Target, an MmcQ/YjbR family DNA-binding protein from Cellulosilyticum (possibly one domain of it): MIPREAIKEFCLTLPGAYLDYPFDEEWQALRIRENHKSFAFIFKHQGKLYVNVKCEPLKAQFLREMYLQIIPGYHMNKKHWNSIVVDEDLSEGLLWQLIKESHELVYPKKKVKKNE

Starting nanobody, numbered sequentially rather than by an antibody scheme: EVQLVESGGGLVQAGDSLRLSCTASGRTSSIAAAAWFRQAPGKEREFVSVIALPFGITDYADSVRGRFSISADSAKNTVYLQMNSLKPEDTAVYYCAVIVGLRRVTFQKAENYDHWGQGTQVTVSS

Here is the predicted structure of the unmutated complex.
């Protein structure tokens, strides 16, 4: 089972990452100092460890339909956020990939206009 | 209703690379995930890698992570396993398998896969 400290340490390796506590000591928010937006939340609820991550809406729905540990985002916009249940069967590789993807989605983009 | 054919196996030296292919035919549009498993003599079949389609979400067994890469070419109905830095411990029959339809599964468990290829032998000598 992946420990909370390992998840926190991985998140903090990502560009601009810092730890904040928006509600209480149990809810760890991983934010980007460049824009102060959250890319992950680590928390316990009813004895289970969760990580909330942002995801493209169609991909978020697909993940929920295919992965046992992935459910609609707890206390988040469910269109853009999933909760990952950190149980004994959760793949570390999957968890790191989803956290990185959330970070990429939240990280500030260049101000130049999108190629249209 | 889906048929899978693996190819690309062979005899190679330790440190070499090899690319396996798995081509699907039949009712391929419903394939939700494709995976590689392997079985060495006297051992249970073990998970190697999976790609969940259409978003290309990949995962790997710890023993191959960083050395193997799974990819898909939907135009050719083909899934590839690029195997780099091969070791004698990678010697096995490699099987392609697919999951049909969206359902919540543990991708690492062979019993969750609906269709299997016949396998291709990979032998890595020292």
């Amino acid at each position: 089972m992946i420990p909370r400290e390992a998840i926190k340490e991985f998140c903090l390796t990502l560009p601009g990452a810092y730890l904040d506590y928006p509600f209480d000591e149990e809810w760890q928010a991983l934010r980007i100092r460049e824009n102060h937006k959250s890319f992950a939340f680590i928390f316990k609820h009813q004895g289970k460890l969760y990580v909330n991550v942002k995801c493209e809406p169609l991909k978020a729905q697909f993940l929920r339909e295919m992965y046992l540990q992935i459910i609609p985002g707890y206390h988040m916009n469910k269109k853009h956020w999933n909760s990952i249940v950190v149980d004994e069967d959760l793949s570390e590789g999957l968890l790191w990939q989803l956290i990185k993807e959330s970070h990429e989605l939240v990280y500030p983009k260049k101000k130049v206009k999108k190629n249209e | 209703e889906v048929q899978l054919v693996e190819s690309g196996g062979g005899l190679v030296q330790a440190g070499d690379s090899l690319r396996l292919s798995c081509t699907a035919s039949g009712r391929t549009s419903s394939i939700a995930a494709a995976a590689w498993f392997r079985q060495a003599p006297g051992k249970e079949r073990e998970f190697v890698s999976v790609i969940a389609l259409p978003f290309g979400i990949t995962d790997y067994a710890d023993s191959v992570r960083g050395r193997f890469s799974i990819s898909a070419d939907s135009a050719k109905n083909t899934v590839y396993l690029q195997m780099n830095s091969l070791k004698p411990e990678d010697t096995a029959v490699y099987y392609c398998a697919v999951i049909v339809g969206l359902r919540r599964v543990t991708f690492q468990k062979a019993e969750n896969y609906d269709h299997w290829g016949q396998g291709t032998q990979v032998t890595v000598s020292s």

The site centred on the target's largely helical stretch from Leu58 to Ile70, with Ser91 nearby. The binder's CDR2 lay against Leu58, Lys59, Phe62 and Leu63, while CDR3 ran along Met66 and the following loop. All structures and binding outcomes here were computed, not measured in experiments.

The first variant combined L53Y and D59L in CDR2, and was predicted to perform worse than the starting design. The binder's Leu53 had only grazed the target's Phe62, while Asp59 had hydrogen-bonded to the target's Ser91. Leucine cannot make that bond, and tyrosine needs extra room. With no reliable pose for the variant, either substitution could have been responsible.

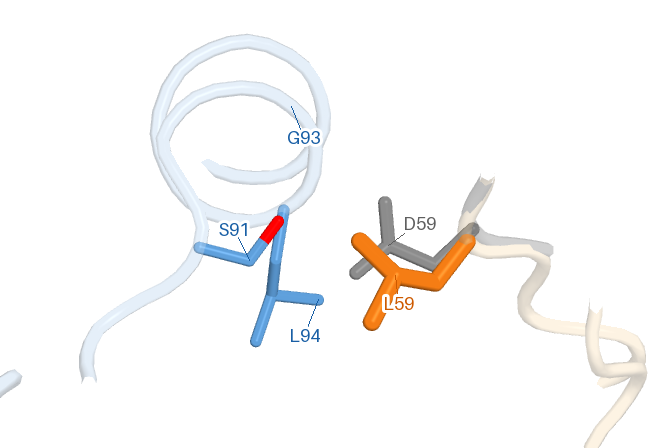
D59L laid onto the earlier pose near the target's Ser91, Gly93 and Leu94, with the old side chain gray, the new one orange and target residues blue. Throughout, dashed lines are the polar contacts of just the one model drawn; the description keeps to bonds found in a majority of the models.

T106V in CDR3 likely made a better binder than the starting design. Threonine had hardly reached the target's Leu68, whereas valine packed against both Leu68 and Asp89. Trading a hydroxyl for a methyl keeps the shape and plausibly suits a leucine neighbour. Elsewhere, the binder's Val105 gained a backbone hydrogen bond with Leu68, Lys109 formed a salt bridge with Asp89, and Ile57 reached Tyr67. This became the best design so far.

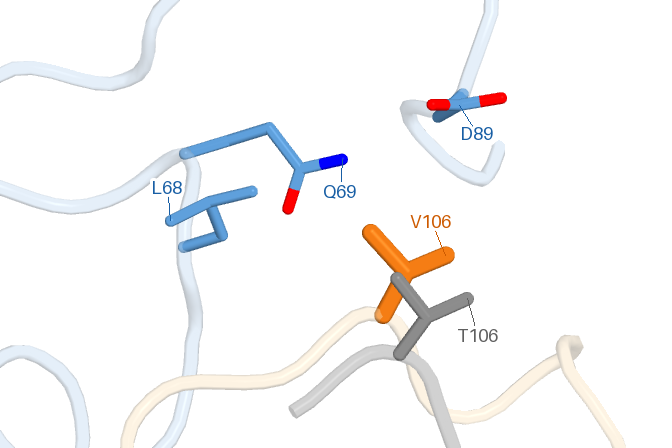
T106V beside the target's Leu68, Gln69 and Asp89.

Given L102W in CDR3, the model expected weaker binding than for the best design so far. Leucine had rested on the target's Phe62 and Met66, and tryptophan kept both while adding Glu65. The contacts did not explain the decline, though the bulky ring may have fitted awkwardly against the helix.

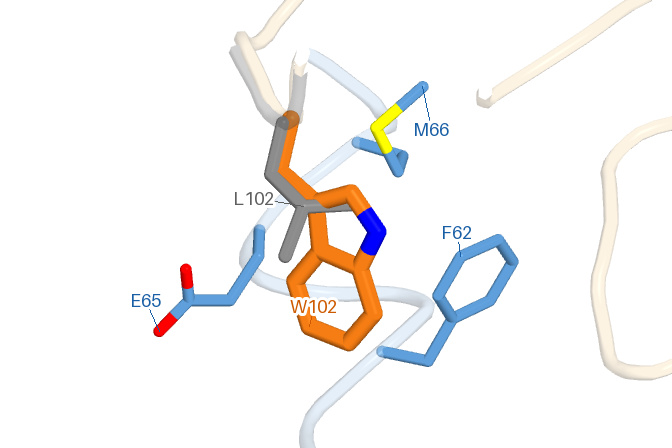
L102W with the target's Phe62, Glu65 and Met66.

For A32N in CDR1 together with F55Y in CDR2, binding was expected to hold. Asparagine lay against the target's Met66 as alanine had, and tyrosine covered Leu58, Lys59 and Phe62 as phenylalanine had. The added polar groups found no new partners, and neither substitution was kept.

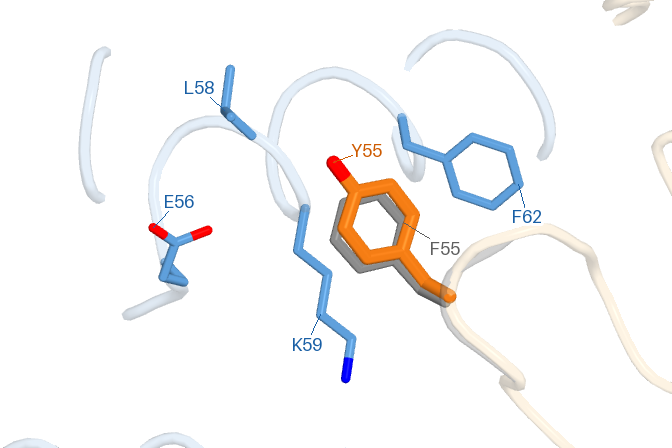
F55Y near the target's Glu56, Leu58, Lys59 and Phe62.

The variant pairing L102W with R104A in CDR3 performed worse in prediction than the best design so far. Trp102 made the same contacts as in its earlier variant. Arg104 had hydrogen-bonded to the target's backbone at Arg64, Tyr67, Leu68 and Ile70, where its guanidinium could address carbonyls around the helix end. Alanine retained only a backbone bond with Glu65 and packing on Leu68, and the binder's Val105 and Val106 lost hold of Leu68, as Ile57 did of Tyr67. Since L102W was unfavourable alone, the separate cost of R104A remained uncertain.

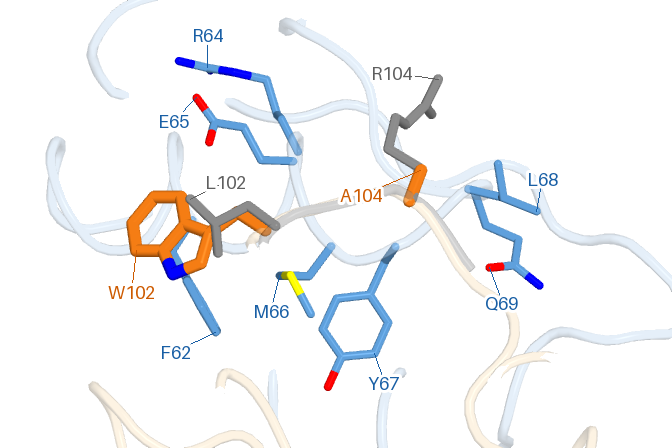
R104A and L102W with the target's Phe62 and Arg64 through Gln69.

F55I with R104K likely gave a far poorer binder than the best design so far, and no dependable pose emerged. Isoleucine removed the flat ring that had covered the target's Leu58, Lys59 and Phe62. Lysine kept the charge at 104, but its amine cannot span backbone carbonyls as a guanidinium does. Either loss could have mattered.

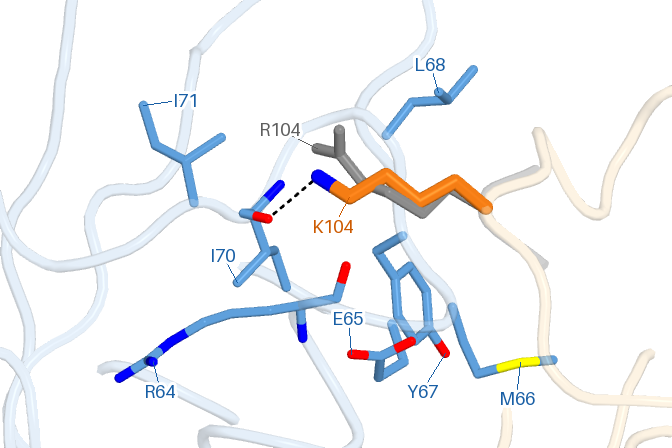
R104K beside the target's Arg64 through Leu68, Ile70 and Ile71.

With F107G in CDR3, the model expected greatly diminished binding and could not place the binder with confidence. Phenylalanine had packed against the target's Met66 and Tyr67. Glycine offers no side chain to cover that hydrophobic patch, and may also have loosened the loop.

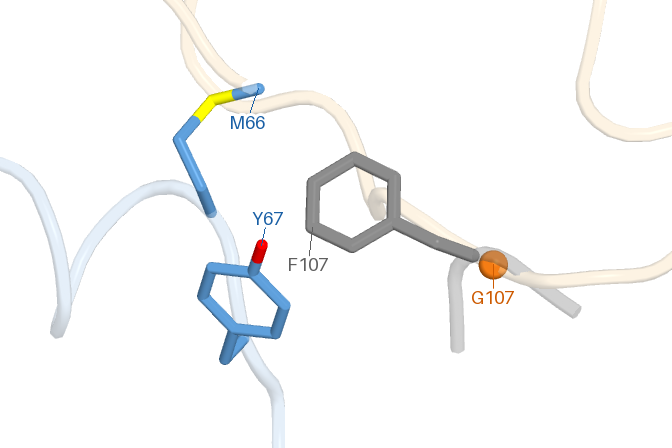
F107G next to the target's Met66 and Tyr67.

For L102V, predicted binding fell. The shorter valine touched the target's Glu65 and Met66 but no longer reached Phe62. As tryptophan had also scored below leucine, this position seemed to prefer an intermediate size.

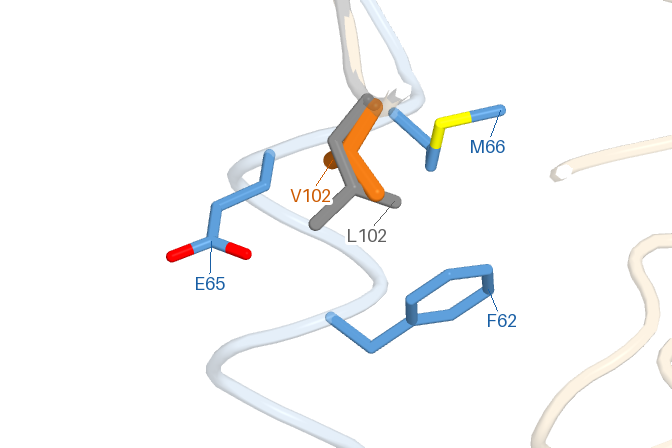
L102V with the target's Phe62, Glu65 and Met66.

The F107L form was predicted to perform far better than the best design so far, and replaced it. Leucine packed on the target's Met66 and Tyr67 just as phenylalanine had, but its neighbours shifted: the binder's Ile99 gained Met66, and Leu102 traded Met66 for Glu65. Taken with the glycine result, this suggested that the patch needed hydrophobic cover, and that a smaller, more flexible side chain let CDR3 settle better than a ring did.

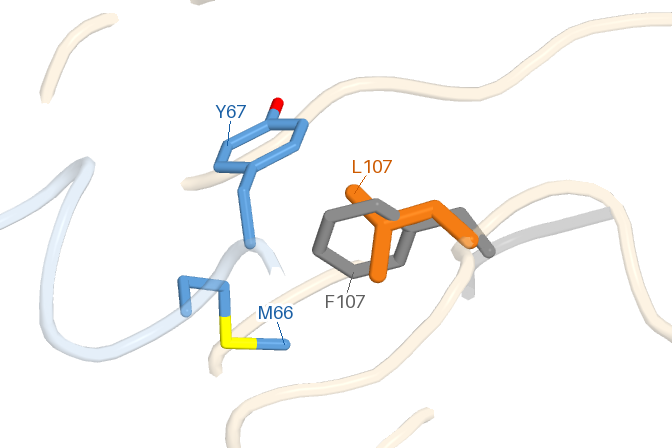
F107L against the target's Met66 and Tyr67.

T58S in CDR2 was likely on par with the best design so far. By then the binder's residue 58 was hydrogen-bonding to the target's Gln97 through its backbone, which serine did equally well. The methyl group apparently contributed little, and threonine stayed.

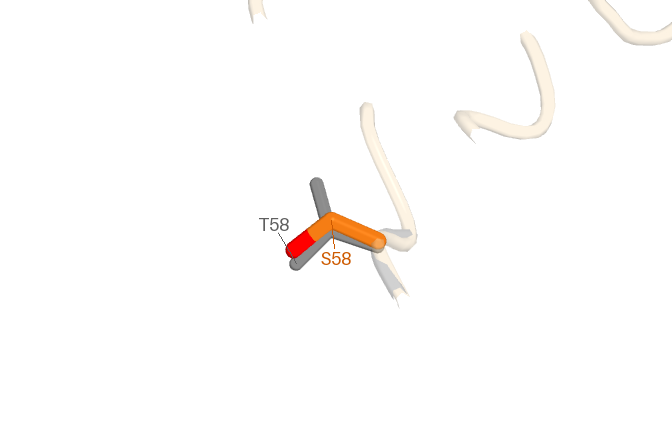
T58S, with no target residue close enough to be drawn.

Given A52T and P54E in CDR2, the model expected improved binding, and both were carried forward. Threonine contacted the target's Phe62 and Tyr67, as alanine had, and glutamate took over proline's contact with Phe62. The unchanged partners left the gain unexplained. Threonine may have filled the space more snugly, or losing proline may have relaxed the loop, but neither substitution was tried alone.

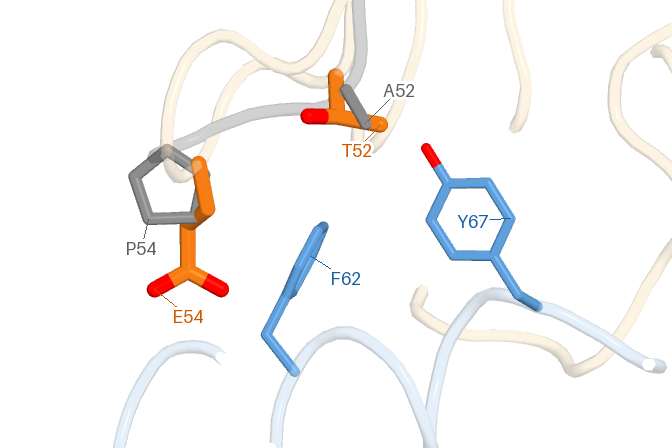
A52T and P54E beside the target's Phe62 and Tyr67.

For Q108Y in CDR3, the model expected binding to stay about level. Glutamine had only brushed the target's Asp89 and Ser91, while tyrosine packed on both and hydrogen-bonded to the Asp89 backbone. These extra contacts, perhaps too peripheral to matter, brought no clear benefit, and Gln108 was retained.

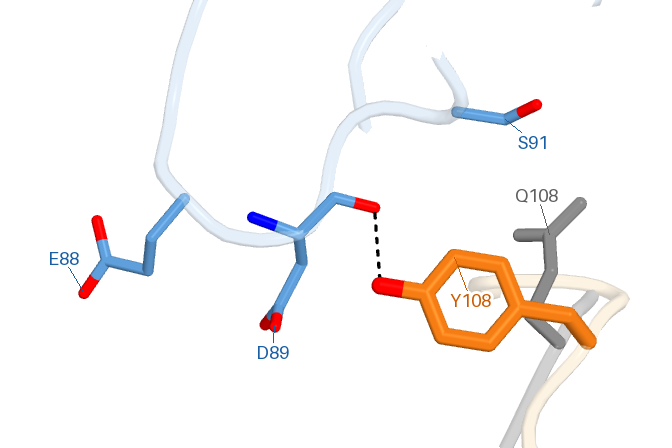
Q108Y near the target's Glu88, Asp89 and Ser91.

The T52P variant performed far worse in the model than the best design so far. Proline kept the target's Phe62 but lost Tyr67. The binder's Ile57 also came off Phe62 and Tyr67, and Thr58 lost its bond to Gln97, although Gln108 gained Ser91. Unlike alanine or threonine, proline restricts the backbone and lacks an amide hydrogen, so it probably distorted CDR2.

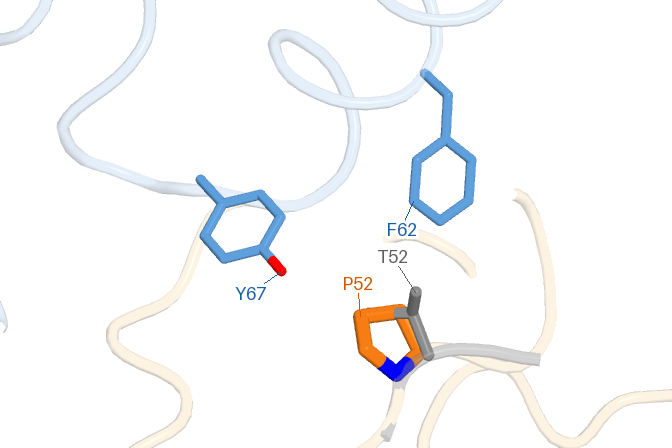
T52P with the target's Phe62 and Tyr67.

F55D with L107G was likely a much poorer binder than the best design so far, and yielded no trustworthy pose. Aspartate put a short, charged group where a ring had covered the target's Leu58, Lys59 and Phe62, while glycine removed the packing on Met66 and Tyr67. Glycine at 107 had already been very costly alone, so aspartate's share could not be judged.

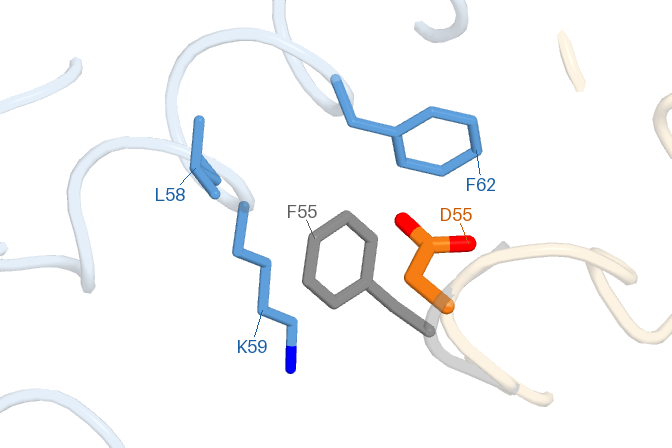
F55D laid onto the earlier pose, near the target's Leu58, Lys59 and Phe62.

With G101W in CDR3, expected binding was essentially unaltered. Glycine had scarcely met the target's Met66, and tryptophan made no stable target contact, although the binder's Leu102 regained Met66. The ring presumably pointed away from the interface, and it was not kept.

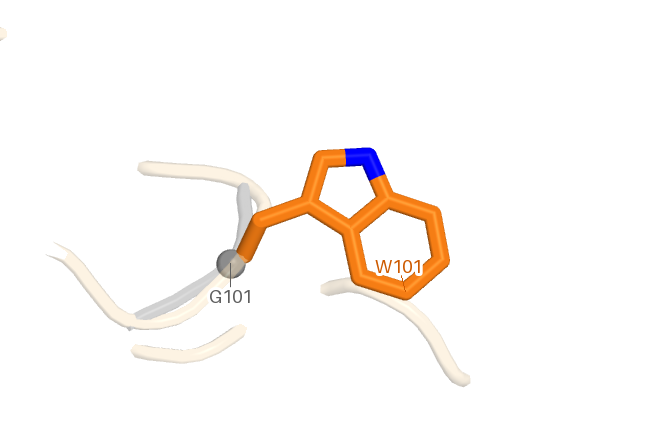
G101W, with no target residue near enough to be shown.

The best design overall carried A52T, P54E, T106V and F107L, and had a confidently modelled interface and far better predicted binding than the start: EVQLVESGGGLVQAGDSLRLSCTASGRTSSIAAAAWFRQAPGKEREFVSVITLEFGITDYADSVRGRFSISADSAKNTVYLQMNSLKPEDTAVYYCAVIVGLRRVVLQKAENYDHWGQGTQVTVSS

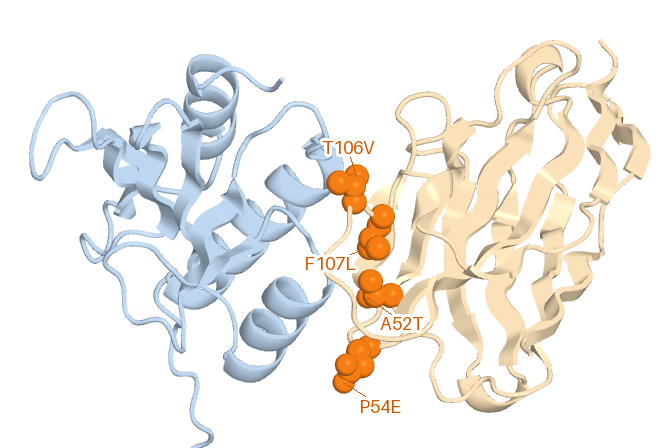
The final complex, with the target pale blue, the binder pale orange and side chains that differ from the start as orange spheres.

For this target, the predictions favoured well-fitted hydrophobic cover over Phe62, Met66, Tyr67 and Leu68. In the binder, that meant leucine at 107 and 102, valine at 106, and Ile57 and Ile99 in support. Threonine at 52 and glutamate at 54 were favoured as a pair. An aromatic ring at 55 and arginine at 104, bonding to the target's backbone, looked worth keeping, although neither was changed in isolation. Around this core, the binder's Asp59, Thr58 and Lys109 made polar links to Ser91, Gln97 and Asp89, respectively.

The predictions argued against glycine at 107, proline at 52, and tryptophan or valine at 102. Extra bulk at 101 or 108 offered no expected gain.